Biochemist: The target is a phage protein: MLDLTAINANLYQIKMADGETLTLKRPTQALFESIIKIGELSKNSTDSKVMEQVMEIFCRILNRNTSNKSFTLGELQDDYDFTVALMVIGDYMKYYADEITAKVNFQVAQ

The starting binder is a nanobody, numbered sequentially along its chain: QVQLVESGGGLVQAEGSLRLSCLVSGDVYSLNFIGWYRQAPGKQREFVARIIFDVIINYADSVRGRFTISKDNSKKTLYLQMGSLQPEDTAVYYCRLLQNRPYWGQGTQVTVSS

Computed backbone of the complex, before any changes:
Amino acid sequence: MLDLTAINANLYQIKMADGETLTLKRPTQALFESIIKIGELSKNSTDSKVMEQVMEIFCRILNRNTSNKSFTLGELQDDYDFTVALMVIGDYMKYYADEITAKVNFQVAQ
Amino acid sequence: QVQLVESGGGLVQAEGSLRLSCLVSGDVYSLNFIGWYRQAPGKQREFVARIIFDVIINYADSVRGRFTISKDNSKKTLYLQMGSLQPEDTAVYYCRLLQNRPYWGQGTQVTVSS
């Protein structure tokens, strides 16, 4: 049985540099589409533009927190380099993509 | 520092297949933005294929359906399986990782004879 109340279970967690743990909600459809569009942007854009878009996505991901914290792009650009943003986006997407893919593959294989 | 070393190039007949590898070593934190480019003689380097965040795979229109990109994060190795090769695929193939900056390999020559 599909239980929609489980959408808020097993949320992604990240330990920030200050030692605080943030819990991050699943990506919205708009956020997911923005992450997918990085591939198209990188075909025809400078590395600088790609890096800026990645930092913006990183900011949007952190603002999915359940702790009522608000992050700005400027703060994150001051505190984190591009490598950190890539690692966080990659891990966040892997966490939720693997869970969704596993559920879909199980149902289809039946 | 980061090093990228391509291998698997060579001479192959048209309609043949090759598998390229790119071993990434050094201060590598992830393979979250990695791909293949190529440069034919007298032409500009062009995009071939890319994997972003393990879930986004893009191909150039000229290779879609014939080439398959993949990677093994534990071995820090990127692959390009090239099938149905044509003389127009003749080029030096480069691996590229975008991390704190772009890193390029030295390239591997692929030559497709008719």
């Amino acid at each position: 049985m599909l239980d929609l109340t489980a959408i808020n279970a097993n949320l992604y967690q990240i330990k920030m540099a200050d030692g605080e743990t943030l819990t991050l909600k699943r990506p919205t459809q708009a956020l997911f589409e923005s992450i997918i569009k990085i591939g198209e942007l990188s075909k025809n854009s400078t590395d600088s533009k790609v890096m800026e878009q990645v930092m913006e996505i990183f900011c949007r991901i952190l603002n999915r927190n359940t702790s009522n914290k608000s992050f700005t792009l400027g703060e994150l650009q001051d505190d984190y380099d591009f490598t950190v943003a890539l690692m966080v986006i990659g891990d966040y997407m892997k966490y939720y993509a693997d869970e969704i893919t596993a559920k879909v593959n199980f149902q289809v294989a039946q | 520092q980061v090093q990228l070393v391509e291998s698997g190039g060579g001479l192959v007949q048209a309609e043949g297949s090759l598998r390229l590898s790119c071993l990434v070593s050094g201060d590598v934190y992830s393979l979250n933005f990695i791909g293949w480019y190529r440069q034919a003689p007298g032409k500009q380097r062009e995009f071939v294929a890319r994997i972003i965040f393990d879930v986004i795979i893009n191909y150039a229109d000229s290779v879609r359906g014939r080439f398959t990109i993949s990677k093994d994060n534990s071995k820090k190795t990127l692959y390009l399986q090239m099938g149905s090769l044509q003389p127009e695929d003749t080029a030096v193939y480069y691996c590229r990782l975008l991390q704190n900056r772009p890193y390029w390999g030295q390239g591997t020559q692929v030559t497709v004879s008719s």

Structural biologist: Every structure and binding outcome here is computed rather than measured.

Biochemist: Does S30G+Y59N+L98I leave predicted binding better or worse than the start, our first reference? Leu98 in CDR3 touches target Met51 and Phe82, while binder Ser30 and Tyr59 only graze the target.

Structural biologist: Worse. Ile98 keeps Phe82 but loses Met51, perhaps because its earlier branch shortens its reach. Binder Asn32 also loses a hydrogen bond to the target's Leu86 backbone.

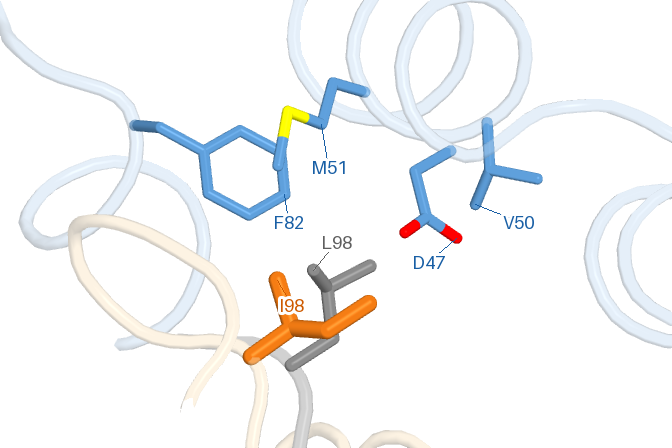
L98I near target Met51 and Phe82, with the old side chain gray, the new orange and target residues blue. In every panel, a dashed line is a polar contact in that particular model; the discussion ignores those that don't recur across predictions.

Biochemist: Is predicted binding increased, decreased or unchanged by S30Y+F33Y+Q99F? Phe33 in CDR1 meets target Ile38, Ser42, Val50 and Leu86; Gln99 meets target Thr83.

Structural biologist: Decreased. Tyr33 hydrogen-bonds to Ser42 but gives up Ile38 and Leu86, so a hydroxyl may suit this greasy patch poorly. Phe99 keeps Thr83, but binder Asn100 loses its backbone bond there.

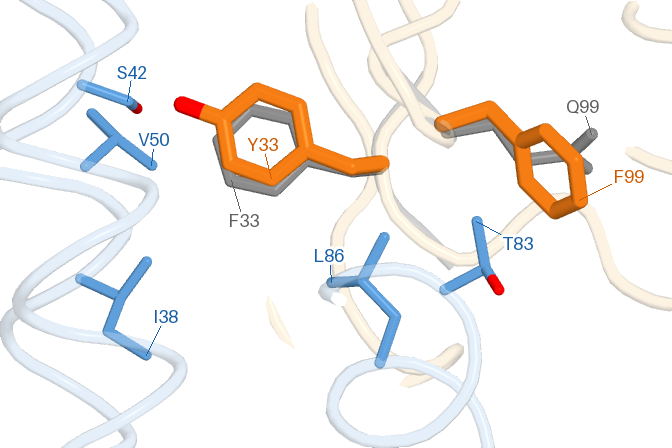
F33Y and Q99F with target Ile38, Ser42, Val50, Thr83 and Leu86.

Biochemist: Does S30G+F53L+L98K affect predicted binding? Phe53 in CDR2 nestles among target Ile35, Ile38, Leu86, Ile89 and Gly90.

Structural biologist: It seems to: binding weakens greatly, and no reliable complex emerges. Shrinking Phe53 and placing a charge beside target Met51 and Phe82 could both be costly.

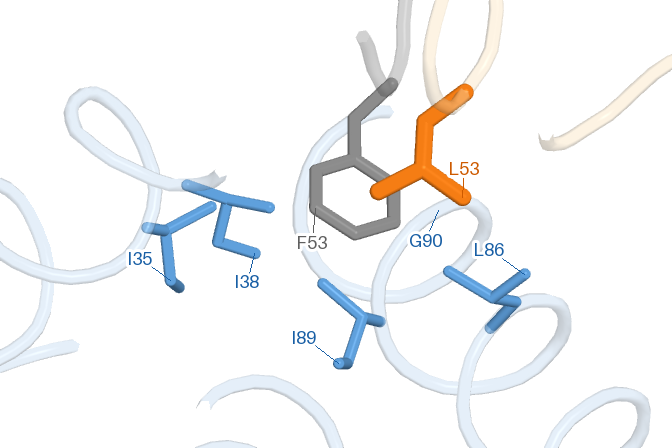
F53L with target Ile35, Ile38, Leu86, Ile89 and Gly90.

Biochemist: Is Q99I+R101N+P102S predicted to bind better or worse? Beyond Gln99's contact, Arg101 brushes target Met51 and Pro102 brushes target Asp47.

Structural biologist: Worse. Ser102 gains a hydrogen bond to Asp47, but Ile99 only skims the surface, and binder Tyr29 and Asn100 lose contacts with target Thr83. Those losses may outweigh the gain.

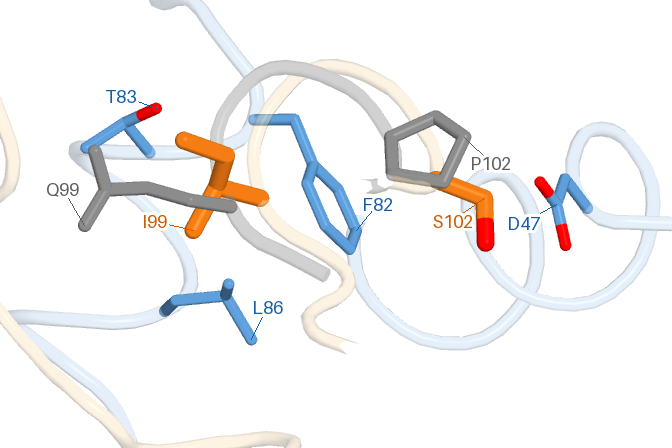
Q99I and P102S with target Asp47, Phe82, Thr83 and Leu86.

Biochemist: How would you classify R50K+I56V+N58R? In CDR2, Arg50 hydrogen-bonds to target Ser42, Ile56 covers target Ile35 and Ile36, and Asn58 touches target Gly39.

Structural biologist: Predicted binding decreases, although Lys50 bonds to Ser42 and the Gly39 backbone, and Arg58 forms a salt bridge with target Glu40. The smaller Val56 loses Ile35, and exposed polar contacts may compensate poorly.

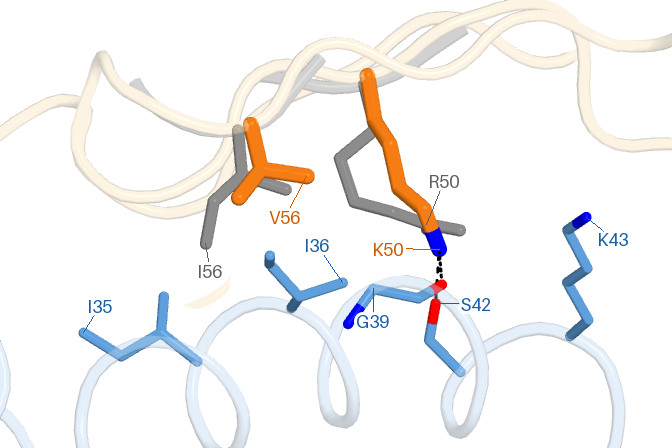
R50K and I56V with target Ile35, Ile36, Gly39 and Ser42.

Biochemist: Does R50Y+D54W+Q99W make a difference? Arg50 and Gln99 hold target Ser42 and Thr83, while Asp54 just reaches target Lys94.

Structural biologist: Apparently: predicted binding weakens sharply, with no dependable placement of the binder. Three bulky rings may crowd the interface, but I can't single one out.

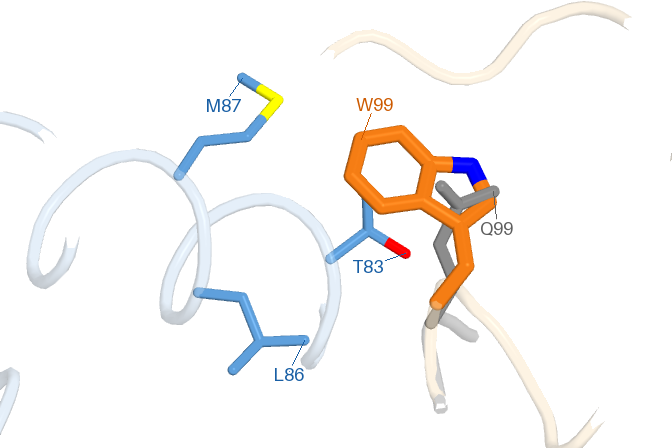
Q99W laid onto the earlier design's pose, with target Thr83, Leu86 and Met87.

Biochemist: Is F53W+D54E+L98I better or worse? It changes Phe53 in its hydrophobic pocket, the peripheral Asp54, and Leu98 beside target Met51.

Structural biologist: Worse, by prediction. Trp53 keeps the pocket contacts and hydrogen-bonds to the target's Leu86 backbone, while binder Asn32 loses its bond there. Glu54 finds no lasting partner and Ile98 again misses Met51, so tryptophan need not be responsible.

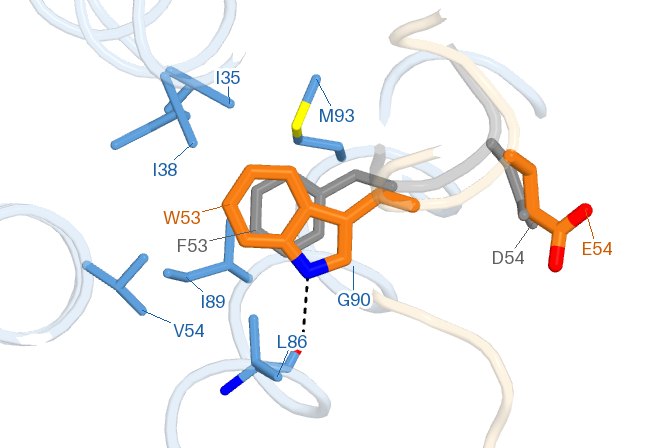
F53W and D54E with target Ile35, Ile38, Leu86, Ile89 and Gly90.

Biochemist: Does Y29S+R50S+L98I increase or decrease predicted binding? Tyr29 in CDR1 lies against target Thr83 and Met87, and Arg50 and Leu98 still hold their original partners.

Structural biologist: It decreases it. Ser29 makes only glancing contact, Ser50 seems too short for target Ser42, and Ile98 misses target Met51. All three give something up.

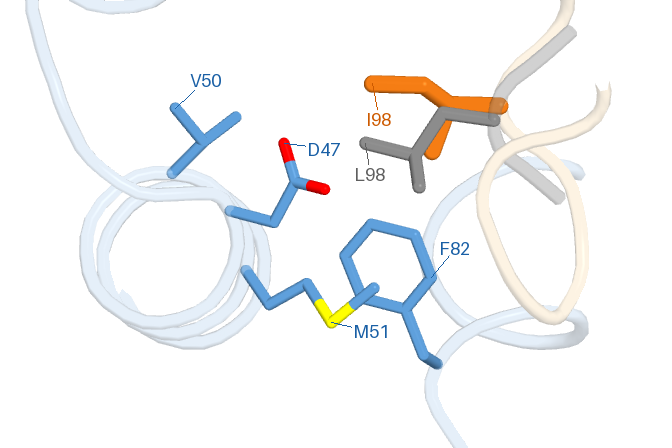
L98I with target Asp47, Val50, Met51 and Phe82.

Biochemist: Does S30N+F53M+N58T affect binding? Ser30 grazes target Met87, Phe53 occupies the pocket, and Asn58 touches target Gly39.

Structural biologist: It seems to: predicted binding improves, making this the reference. Thr58 adds target Lys43, and binder Arg50 gains a bond to the target's Ser42 backbone. These may offset Met53 losing target Ile35 and Ile38. Asn30 remains marginal.

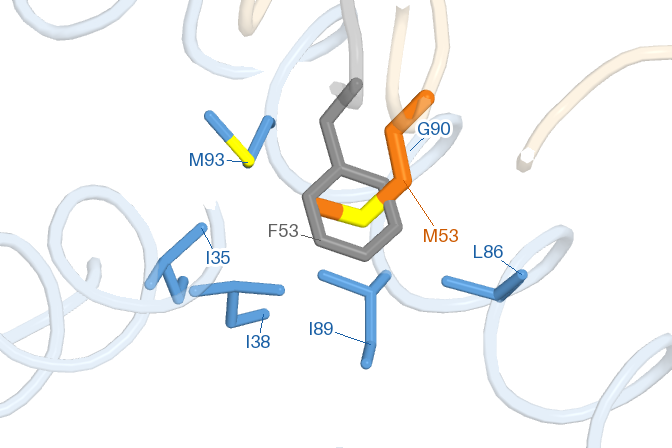
F53M with target Ile35, Ile38, Leu86, Ile89 and Gly90.

Biochemist: Against that reference, is Y29P+N32L+I57T better or worse? Tyr29 now touches target Thr83, Asn32 target Leu86, and Ile57 target Val108.

Structural biologist: Better in the prediction, so it becomes the reference. Pro29 and Thr57 make no lasting contact, but Leu32 spans target Leu86 and Met87, plausibly a good hydrophobic match. Binder Asn100 also gains a hydrogen bond to target Asp81.

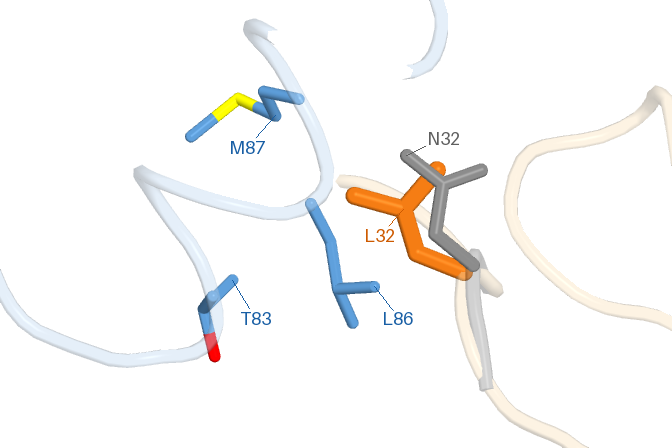
N32L with target Thr83, Leu86 and Met87.

Biochemist: How would you classify P29S+M53W+Q99L? Pro29 has no stable partner, Met53 touches target Leu86, Ile89 and Gly90, and Gln99 now only skims the target.

Structural biologist: Predicted binding increases, and this is the new reference. Trp53 regains target Ile35 and Ile38, and its ring NH can bond to the Leu86 backbone. Binder Ser29 and Asn30 settle against target Met87, and Leu99 against target Thr83. Fuller packing probably helps, though tryptophan's earlier appearance shows it guarantees nothing.

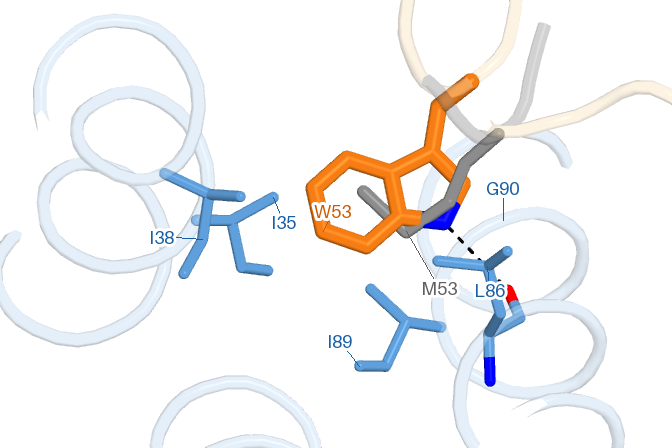
M53W with target Ile35, Ile38, Leu86, Ile89 and Gly90.

Biochemist: Does I56L+Y59N+L99Y matter? Ile56 touches target Ile36, Tyr59 brushes target Lys43, and Leu99 rests on target Thr83.

Structural biologist: It seems to: predicted binding weakens greatly. The new residues keep those contacts, but binder Asn100 loses target Asp81, and Asn30 trades target Met87 for a bond to Thr83. Tyrosine's bulk may displace its neighbours.

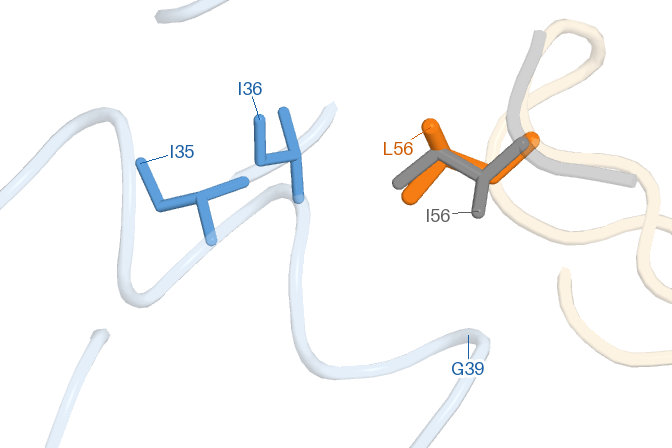
I56L with target Ile35, Ile36 and Gly39.

Biochemist: Is L32A+W53F+L99I better or worse? Leu32 covers target Leu86 and Met87, Trp53 fills the pocket, and Leu99 meets target Thr83.

Structural biologist: Predicted to be far worse. Ala32 loses Met87, and Phe53 stays in the pocket but cannot make the backbone hydrogen bond. Ile99 keeps Thr83, while binder Asn100 loses its bond to target Asp81. The losses probably add up.

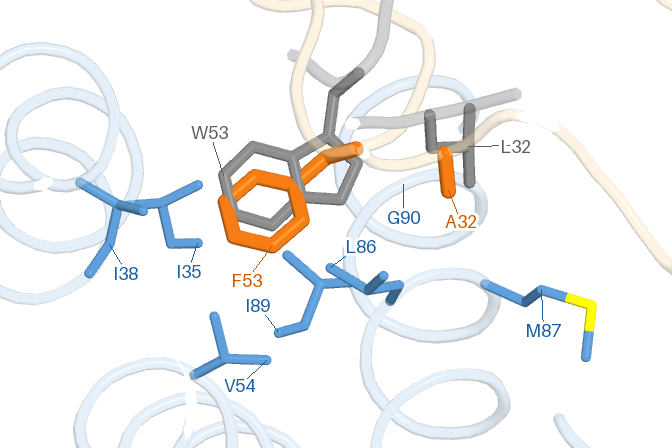
W53F and L32A with target Ile35, Ile38, Leu86, Met87 and Ile89.

Biochemist: Is binding increased or decreased by L32A+L99T+N100S? Alongside those two leucines, it replaces Asn100, which hydrogen-bonds to target Asp81 and the Phe82 backbone.

Structural biologist: Greatly decreased, the prediction says. Ala32 again misses target Met87, and Thr99 and Ser100 only graze the surface. Serine may be too short to bridge asparagine's two partners.

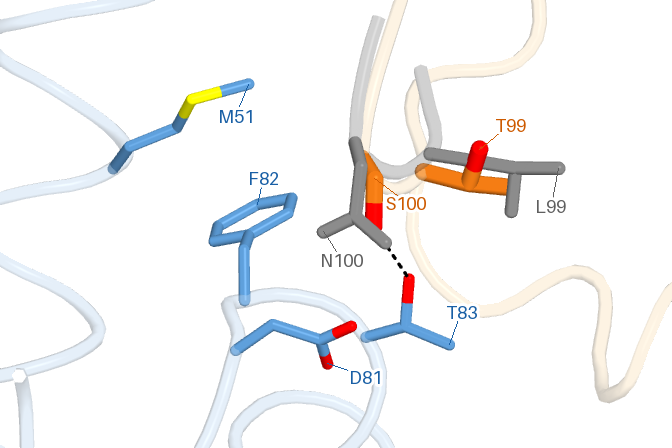
N100S and L99T with target Met51, Asp81, Phe82 and Thr83.

Biochemist: Does L32V+R50K+I56L affect binding? Leu32 and Ile56 make hydrophobic contacts, and Arg50 bonds to both the side chain and backbone of target Ser42.

Structural biologist: Apparently: predicted binding weakens. Val32 misses target Met87, Lys50 keeps only the backbone bond, and Leu56 retains target Ile36. Framework Asp61 also loses its salt bridge to target Lys43. Even conservative mutations seem to sacrifice useful reach.

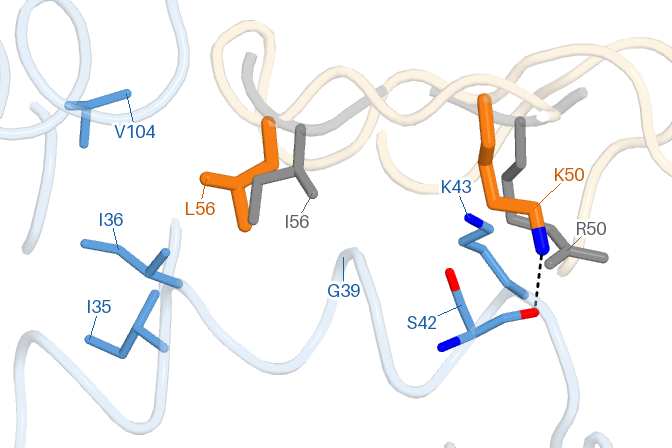
I56L and R50K with target Ile36, Gly39, Ser42 and Lys43.

Biochemist: Is L32I+F33N+N100L better or worse? Leu32 and Phe33 share target Leu86, Phe33 also meets target Ser42 and Val50, and Asn100 holds target Asp81.

Structural biologist: Far worse in the prediction, with no trustworthy binding arrangement. Plausibly, Asn33 offers too little hydrophobic surface, and Leu100 cannot replace asparagine's hydrogen bonds.

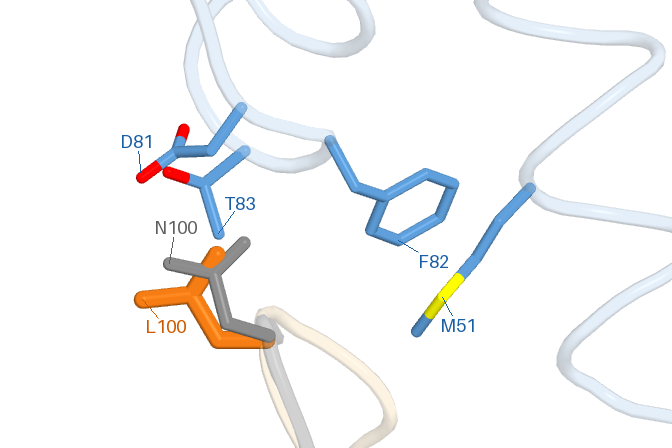
N100L laid onto the earlier design's pose, with target Met51, Asp81, Phe82 and Thr83.

Biochemist: How would you classify N30Y+L32F+L99Y? Asn30 and Leu32 touch target Met87, and Leu99 touches target Thr83.

Structural biologist: A large predicted decrease. The rings keep their predecessors' contacts, but binder Asn100 loses target Asp81, as in the other Tyr99 design. That points toward position 99 without isolating it.

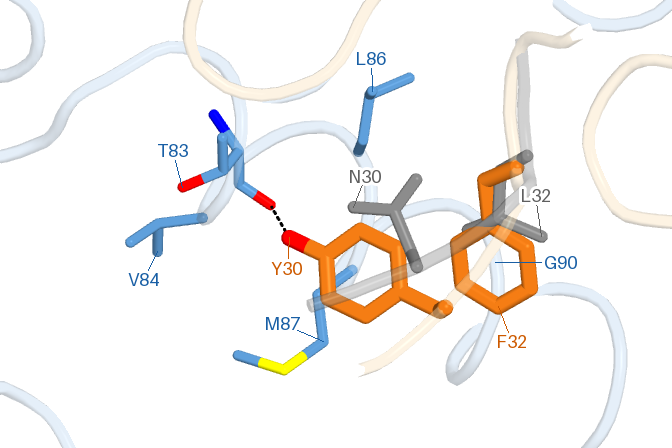
L32F and N30Y with target Thr83, Leu86 and Met87.

Biochemist: Does Y59F+L99V+N100D affect binding? Tyr59 brushes target Lys43, Leu99 meets target Thr83, and Asn100 bonds to target Asp81 and Phe82.

Structural biologist: It seems to: predicted binding weakens greatly. Phe59's backbone bonds to Lys43 and Val99 keeps Thr83, but Asp100 loses both hydrogen bonds. Its negative charge probably repels Asp81.

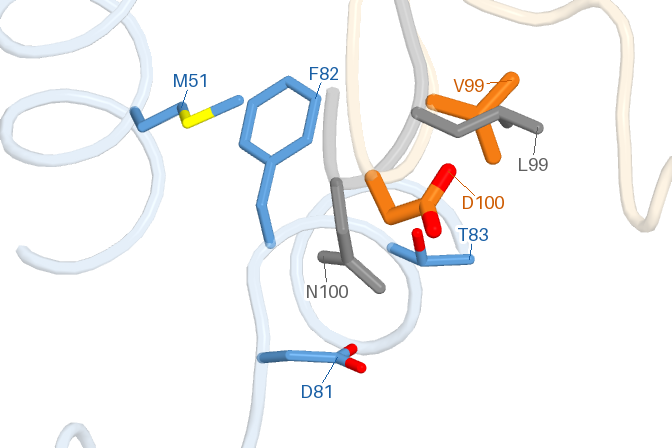
N100D and L99V with target Met51, Asp81, Phe82 and Thr83.

Biochemist: Which design comes out best overall?

Structural biologist: The one carrying Y29S+S30N+N32L+F53W+I57T+N58T+Q99L relative to the start. It has a confidently modelled interface and far better predicted binding: QVQLVESGGGLVQAEGSLRLSCLVSGDVSNLLFIGWYRQAPGKQREFVARIIWDVITTYADSVRGRFTISKDNSKKTLYLQMGSLQPEDTAVYYCRLLLNRPYWGQGTQVTVSS

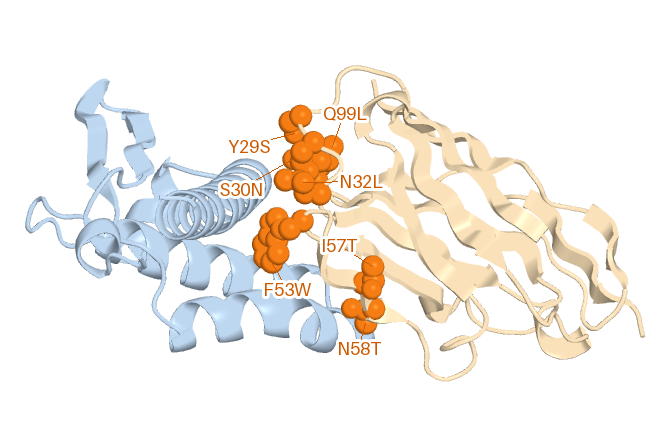
The whole final complex, target pale blue and binder pale orange, with side chains that differ from the start as orange spheres.

Biochemist: So what does this target want from a binder?

Structural biologist: The predictions favor hydrophobic coverage of its helices. That means binder Trp53 in the pocket between target Ile35, Ile38, Leu86, Ile89 and Gly90, Leu32 across target Leu86 and Met87, Phe33 against target Val50 and Leu86, Leu98 reaching target Met51 and Phe82, and Leu99 on target Thr83.

They also favor well-placed polar partners: binder Arg50 for target Ser42, Asn100 for target Asp81 and the Phe82 backbone, and salt bridges from binder Arg96 to target Asp47 and from binder Asp61 to target Lys43.

They disfavor shortening binder residue 32, isoleucine at 98, aromatics at 99, and replacing Arg50 or Asn100, particularly with an acid beside target Asp81. Every design changes three residues together, so these preferences are inferences from recurring patterns.